Researcher: What surface of the target does this nanobody cover? The target is a YlxR domain-containing protein from Bacillota.

Target sequence: MKTKKVPMRMCLSCRTMKPKKDLIRIVLSQDNKVLMDLTGKKNGRGAYICDDLECFLKAKKSRNIERTFSVVNDDIIYNDLEEYINRKR

Starting nanobody: QVQLQESGGGLVQPGGSLRLSCAASGFTFSDNFLSWVRQAPGEGREWVSVIDDDGDMKYYVDSVKGRFTIARDNVKNTLYLLMDSLKSDDTAVYYCAKRSTDSRMRRKYYWGQGTQVTVSS

Structure prediction before any mutation:
């Protein structure tokens, strides 16, 4: 019996493969800004991070988002990620 | 086995202070991020504060910023939450939490038994 394939991506912080639906996609836009992409429809090269405060804090401490996209200090993406991850569930 | 034991809760008046402690064993404490999570009656869990492995990076939910302080002692394997200027909205069971490294579970935290904090006049 064939098993259903689930798209998997690696979290840039914990380096663990996770189903894409459990990750937050971030993209580098054409104007060199890093944005959250909650729909998966934004154009550009994407990277992924767990919807989890530990993975967020690892990213903020290491500035791994800036390193991944070769951009300068982008506090907006970290503020947006913090707000989203800390939403009440 | 991972063990987390919270203590230090109690009944206080608004404006009061408490210090919570979490004694940890069964894992390498200094290699792990740790969290305080609270759950009020009839509500979901809320991540209150997170501290990284050496204590350099700390997170606080907006409702407690400036009032709560997370700290860790990696020699005594103990996590702390200093709570000042307590409000009735801070009433909850407070849990110490550690993220599981078991890859068979997508997102699993180990929790202690919890300690009750009650803020009422």
């Amino acid at each position: 019996m064939k098993t259903k394939k689930v798209p998997m991506r690696m979290c840039l912080s914990c380096r663990t493969m996770k189903p894409k639906k459990d990750l937050i996609r971030i993209v580098l836009s054409q104007d060199n800004k890093v944005l959250m992409d909650l729909t998966g429809k934004k154009n550009g090269r994407g990277a992924y991070i767990c919807d989890d405060l530990e993975c967020f804090l690892k990213a903020k401490k290491s500035r791994n988002i800036e390193r991944t996209f070769s951009v300068v200090n982008d506090d907006i993406i970290y503020n947006d990620l913090e707000e989203y991850i800390n939403r009440k569930r | 086995q991972v063990q987390l034991q919270e203590s230090g809760g109690g009944l206080v008046q608004p404006g009061g202070s408490l210090r919570l402690s979490c004694a940890a064993s069964g894992f390498t404490f200094s290699d792990n991020f740790l969290s305080w999570v609270r759950q009020a009656p009839g509500e979901g869990r809320e991540w209150v504060s997170v501290i990284d492995d050496d204590g350099d990076m700390k997170y606080y939910v907006d409702s407690v910023k400036g009032r709560f302080t997370i700290a860790r002692d990696n020699v005594k394997n103990t996590l702390y939450l200093l709570m000042d200027s307590l409000k009735s909205d801070d009433t909850a069971v407070y849990y110490c939490a550690k993220r599981s490294t078991d890859s068979r579970m997508r997102r699993k935290y180990y929790w202690g038994q919890g300690t009750q904090v009650t803020v009422s006049s």

Modeller: It covers a largely helical patch where the target's hydrophobic L53 and L57 lie among acidic D52, E54 and E82 and basic K58 and K61. Numbering is sequential along each chain, with no antibody scheme. All structures and binding effects here are computed, not measured.

Researcher: Could R to W at position 99 and R to F at position 106, both in CDR3, cost the binder some grip?

Modeller: Yes, the predicted grip loosens greatly. Binder R99 forms a salt bridge with target D52 and rests against E54, while binder R106 has no stable contact. The candidate cannot be placed reliably, and neither mutation can be blamed alone.

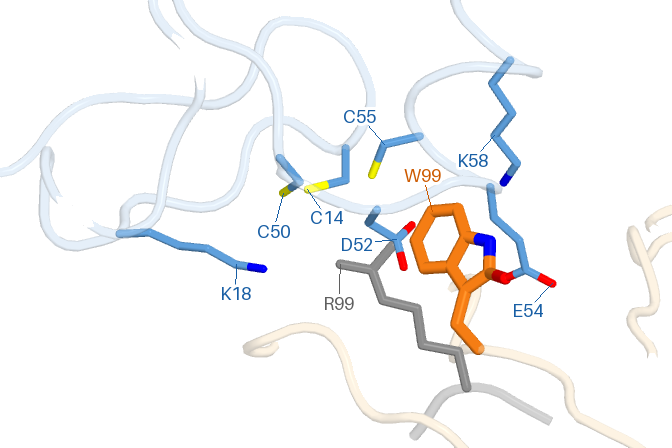
R to W at position 99, with the old side chain gray, the new one orange and target residues, including K18, D52 and E54, blue. These views use one predicted model apiece and draw its polar contacts as dashes; only those that persist from model to model count as bonds in the text.

Researcher: What are Y to F at position 59 in CDR2 and Y to P at position 109 in CDR3 likely to do to binding?

Modeller: Likely diminish it sharply, with no dependable pose. Both lose hydroxyls, from tyrosines that hydrogen-bond to target N86 and D52 respectively. Proline might also distort the loop, but the effects cannot be separated.

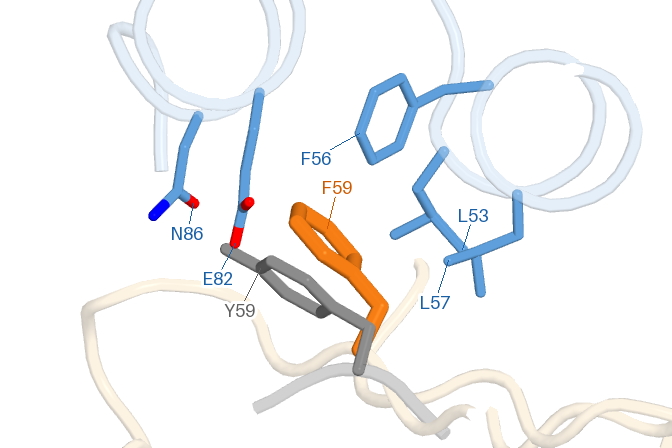
Y to F at position 59, with target L53, L57, E82 and N86.

Researcher: Would it bind better or worse after D to Y at position 56 and Y to M at position 59, both in CDR2?

Modeller: Worse, by prediction. Binder position 56 loses its faint touch on target K61. The methionine meets target F56, L57 and E82 but lacks the hydrogen bond to N86. The binder also shifts, losing its framework contacts with target K88.

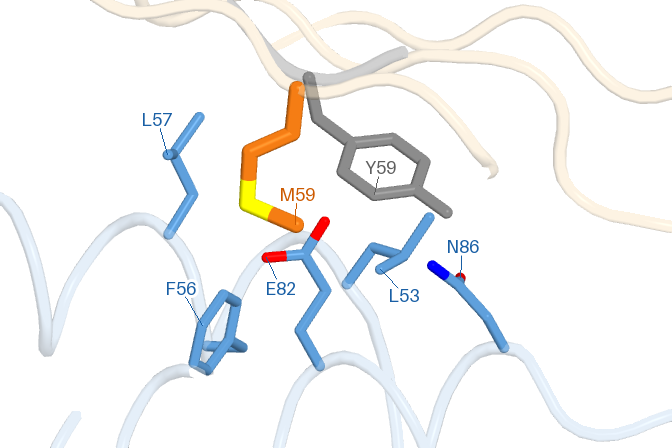
Y to M at position 59, with target F56, L57, E82 and N86.

Researcher: Does Y to K at position 109 make it bind better?

Modeller: No, it is predicted to bind far worse. The tyrosine hydrogen-bonds to target D52. Lysine might seem a natural partner for that acid, yet no credible complex emerges, so there are no new contacts to explain the drop.

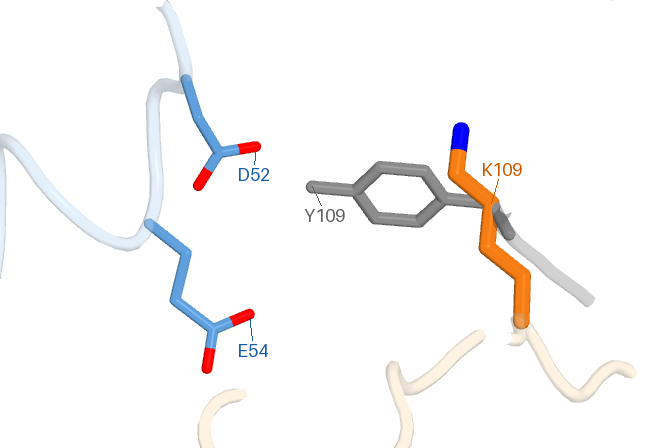
Y to K at position 109, with target D52 and E54.

Researcher: Could M to I at position 57 in CDR2, with R to H at position 99, cost some grip?

Modeller: Yes, the modelled grip loosens. Isoleucine keeps methionine's contact with target K61. Histidine gives up the salt bridge to target D52 and lies against C14, E54 and C55 in a shifted pose. Either mutation could be responsible.

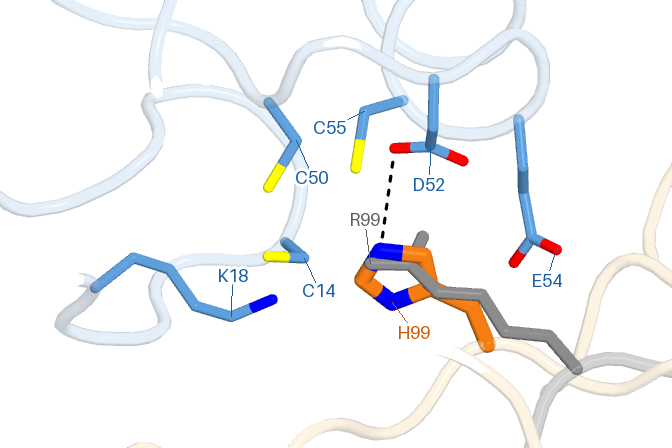
R to H at position 99, with target C14, D52, E54 and C55.

Researcher: What's Y to N at position 59 likely to do?

Modeller: Likely diminish binding. Asparagine still touches target L53 and L57, and hydrogen-bonds to E82 as well as N86, but the binder moves and loses contact with target K88. Perhaps a short side chain covers this patch less well.

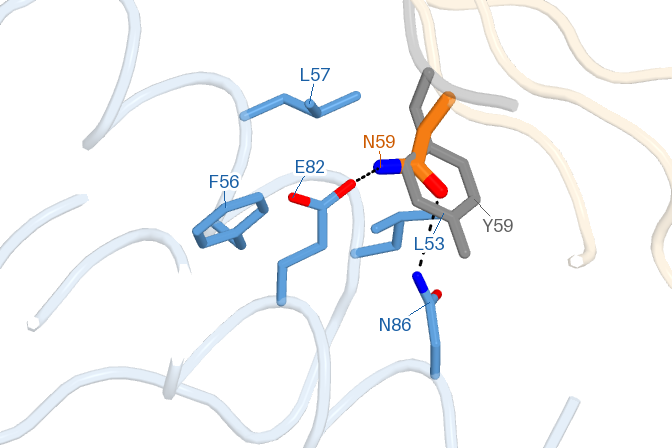
Y to N at position 59, with target L53, L57, E82 and N86.

Researcher: Would binding be better or worse after R to Y at position 99?

Modeller: Neither, it is expected to be similar, so the start remains the running best. Tyrosine trades the salt bridge with target D52 for contact with C14 and C55 as the pose adjusts. That packing, and removing a positive charge near target K18, may compensate.

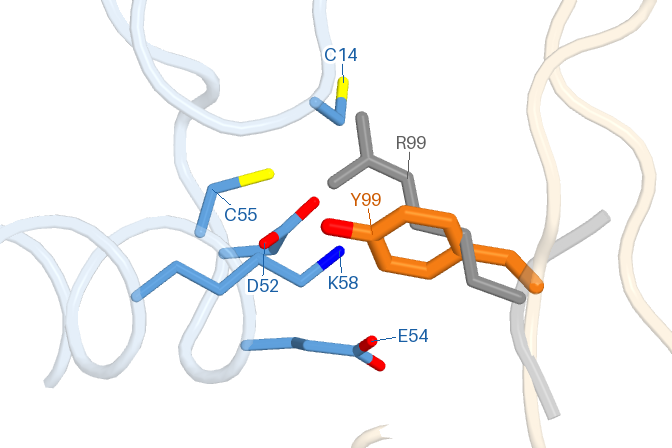
R to Y at position 99, the old binder overlaid on the new pose, with target C14, D52, E54 and C55.

Researcher: Quick question: does Y to R at position 59 improve binding?

Modeller: Yes, predicted binding goes up, and this becomes the running best. Arginine loses the hydrogen bond to target N86 but keeps L57 contact and forms a salt bridge with E82, which may outweigh sitting near the target's positive K60. The pose shifts too, pairing binder D53 with target K61.

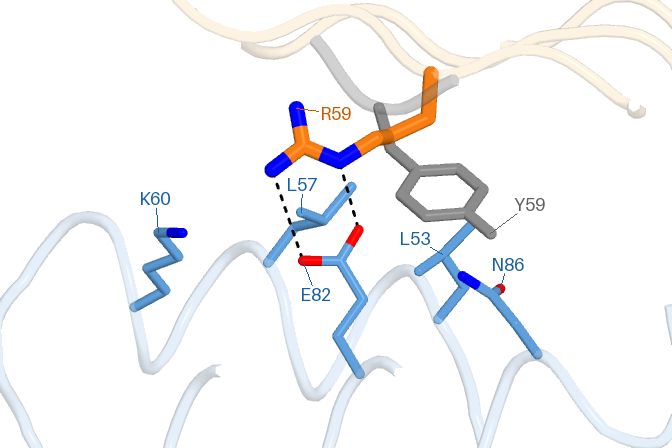
Y to R at position 59, with target L57, K60, E82 and N86.

Researcher: Could R to I at position 107 in CDR3 loosen the grip?

Modeller: No, the computed grip stays about the same, and the mutation is not kept. The arginine pairs with target D52 but sits near the like-charged K18. Isoleucine instead leans on target C14 and T16, apparently an even exchange.

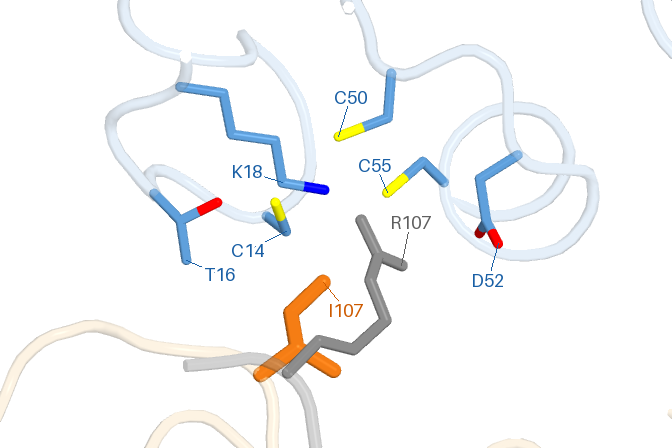
R to I at position 107, with target C14, T16, K18 and D52.

Researcher: What's M to V at position 57 likely to do?

Modeller: Likely diminish binding severely. Methionine spans target L57 and K61, whereas valine reaches only L57. The shorter, branched side chain probably cannot cover the hydrocarbon stem of that lysine.

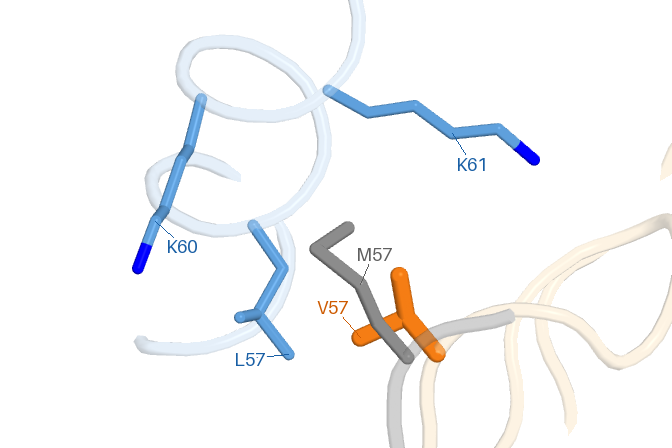
M to V at position 57, with target L57, K60 and K61.

Researcher: Would it bind better or worse after F to H at position 33 in CDR1?

Modeller: Far worse, the prediction says. Phenylalanine nestles against target E54, L57 and K58. With histidine the placement is uncertain, so it is only an inference that a smaller, more polar ring suits this spot poorly.

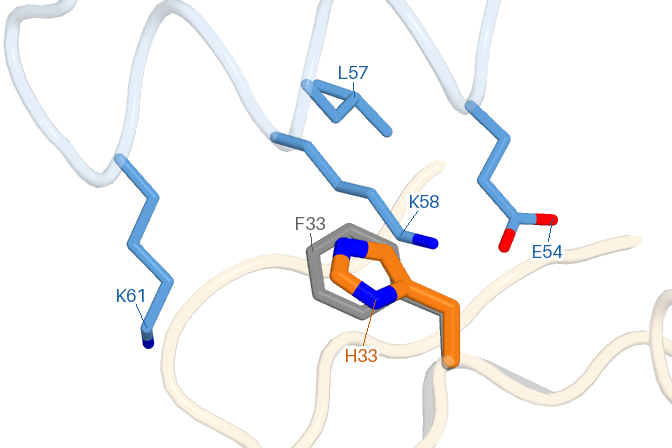
F to H at position 33, the candidate overlaid on the earlier pose, with target E54, L57, K58 and K61.

Researcher: Does R to F at position 59 make it bind better?

Modeller: No, modelled binding is worse. The pose moves, and the ring lies against target L53, E82 and N86. It cannot form arginine's salt bridge to target E82, which suggests that charge pair matters.

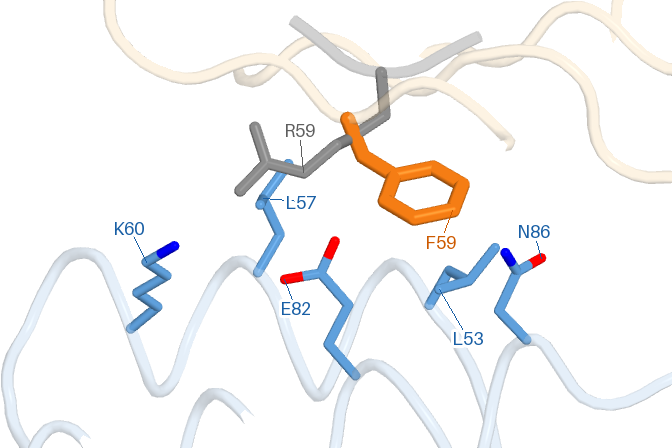
R to F at position 59, with target L53, L57, E82 and N86.

Researcher: Could T to V at position 101 and M to Y at position 105, both in CDR3, cost some grip?

Modeller: No, the predicted grip tightens, and both join the running best. Neither old residue holds a lasting contact. Now valine meets target C14 and tyrosine meets target R15, plausibly helping by widening the interface, though their separate shares are unknown.

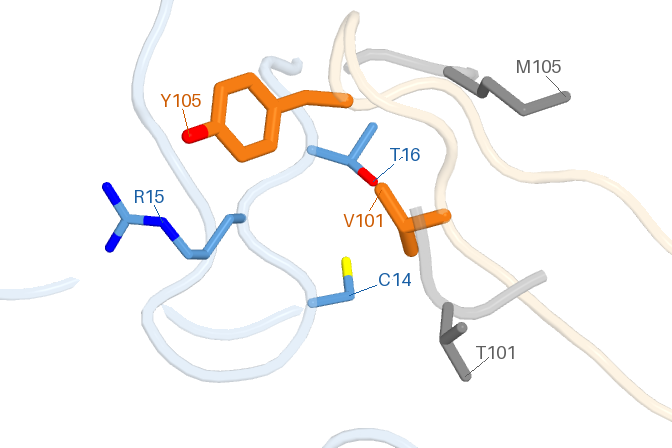
T to V at position 101 and M to Y at position 105, the old binder overlaid on the new pose, with target C14, R15 and T16.

Researcher: What's R to N at position 107 likely to do?

Modeller: Likely diminish binding. The salt bridge to target D52 goes, asparagine only grazes target K18, and binder Y105 comes off target R15. Unlike isoleucine earlier, asparagine seems to offer little packing in return.

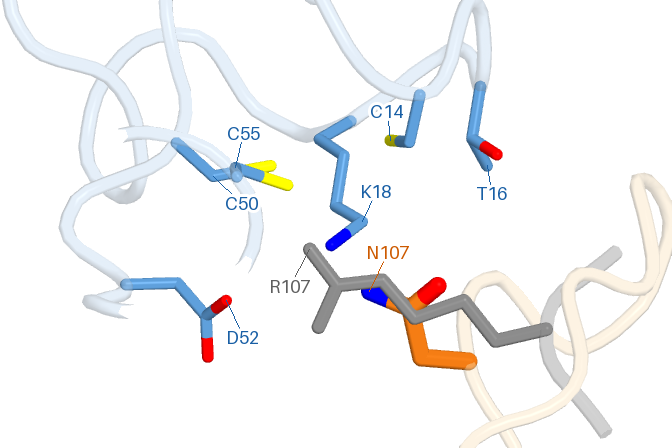
R to N at position 107, with target C14, T16, K18 and D52.

Researcher: Would it bind better or worse after V to I at position 50 in CDR2?

Modeller: Better, by prediction, and the running best takes it on. Valine only brushes target L53 and L57, while isoleucine presses against both and E54, its extra carbon probably filling a gap. Binder Y105 also gains a backbone hydrogen bond to target T16.

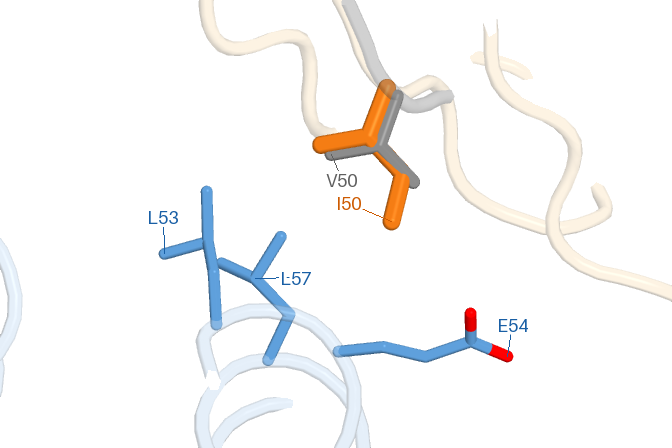
V to I at position 50, with target L53, E54 and L57.

Researcher: Does F to N at position 33 improve binding?

Modeller: No, computed binding falls steeply. Phenylalanine by now touches target E54, L57, K58 and K61, and asparagine retains only E54. Together with the histidine result, this points to a need for hydrophobic bulk.

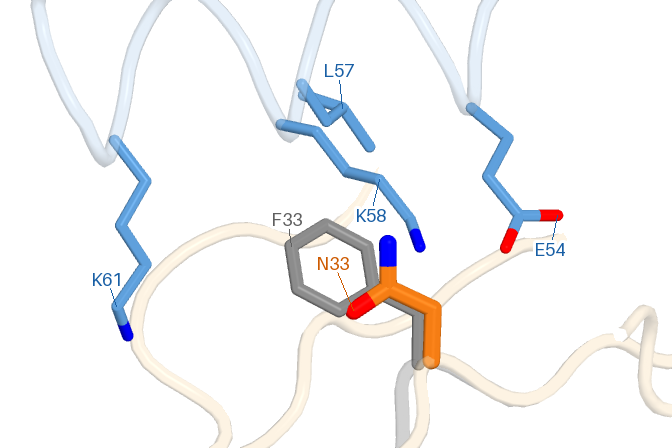
F to N at position 33, with target E54, L57, K58 and K61.

Researcher: Could R to K at position 99 cost some grip?

Modeller: Yes, the grip is expected to loosen. In the running best, arginine forms salt bridges with both target D52 and E54, while lysine bridges only to D52. Binder Y105 also loses its hydrogen bond to target T16. Charge alone seems unable to replace arginine's broad tip.

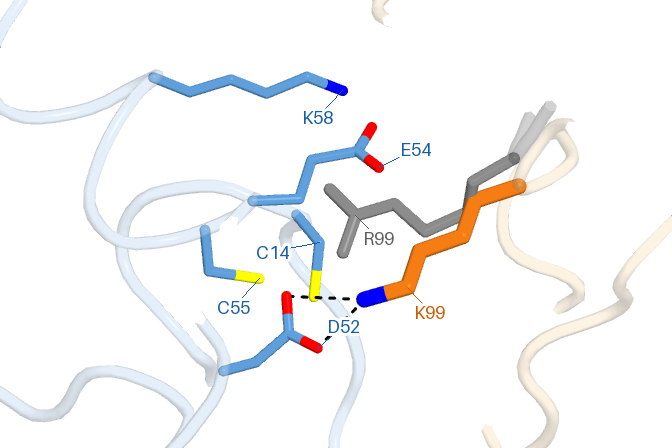
R to K at position 99, with target D52, E54 and K58.

Researcher: What are I to V at position 50 and R to Y at position 59 likely to do together?

Modeller: Likely diminish binding greatly. Both restore starting residues. Valine here keeps isoleucine's partners, while tyrosine swaps the salt bridge with target E82 for a hydrogen bond to N86 and wider packing. Binder K65 picks up target E82, but binder W47 and Y105 lose contacts with target L53 and T16 respectively. These exchanges do not clearly explain so large a drop.

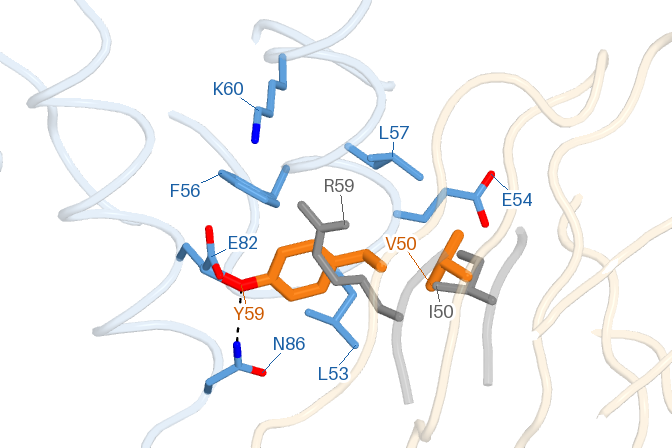
I to V at position 50 and R to Y at position 59, with target L53, L57, E82 and N86.

Researcher: Would it bind better or worse after I to F at position 50?

Modeller: Far worse, as modelled. Phenylalanine keeps contact with target E54 and L57 but loses L53. The rigid ring may be too bulky for the space isoleucine fits.

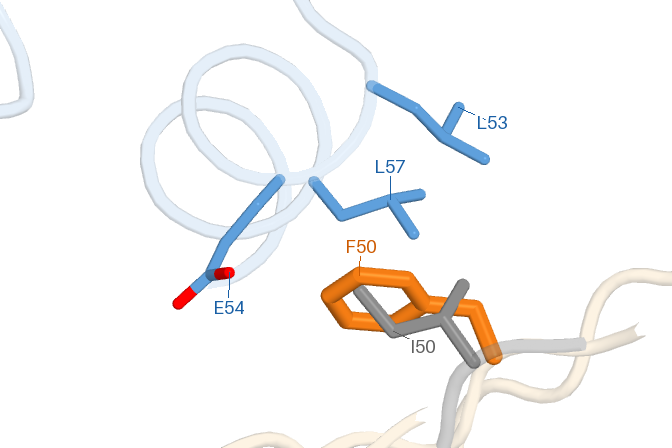
I to F at position 50, with target L53, E54 and L57.

Researcher: Which design comes out best overall?

Modeller: This one: QVQLQESGGGLVQPGGSLRLSCAASGFTFSDNFLSWVRQAPGEGREWVSIIDDDGDMKRYVDSVKGRFTIARDNVKNTLYLLMDSLKSDDTAVYYCAKRSVDSRYRRKYYWGQGTQVTVSS

It carries V to I at position 50, Y to R at position 59, T to V at position 101 and M to Y at position 105. It is predicted to bind far better than the start, with a confidently modelled interface.

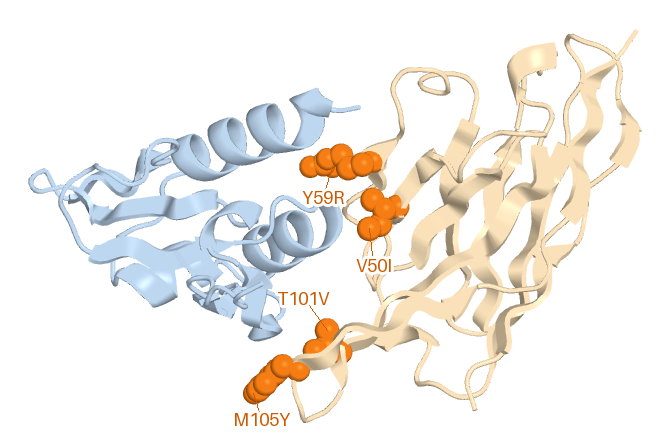
The whole final complex, with the target pale blue, the binder pale orange and side chains that differ from the start as orange spheres.

Researcher: So what does this target want from a binder?

Modeller: The predictions favor closely fitted hydrophobic cover around target L53 and L57: on the binder, phenylalanine at 33, the framework tryptophan at 47, isoleucine at 50 and a long methionine at 57.

Around that, they favor complementary charges. Binder R59 pairs with target E82, and binder R99 with target D52 and E54, although tyrosine at 99 does about as well in the starting design. The binder's D52, D53 and D54 all pair with target K61, though no mutation tests them. Binder V101 and Y105 are favored as a pair, with the tyrosine reaching target R15 and T16.

They argue against small or polar replacements at binder position 33, phenylalanine at 50, valine at 57, giving up arginine at 59, lysine at 99 or 109, and asparagine at 107. Keeping a residue's charge or hydrophobicity appears insufficient here unless its length and shape also fit.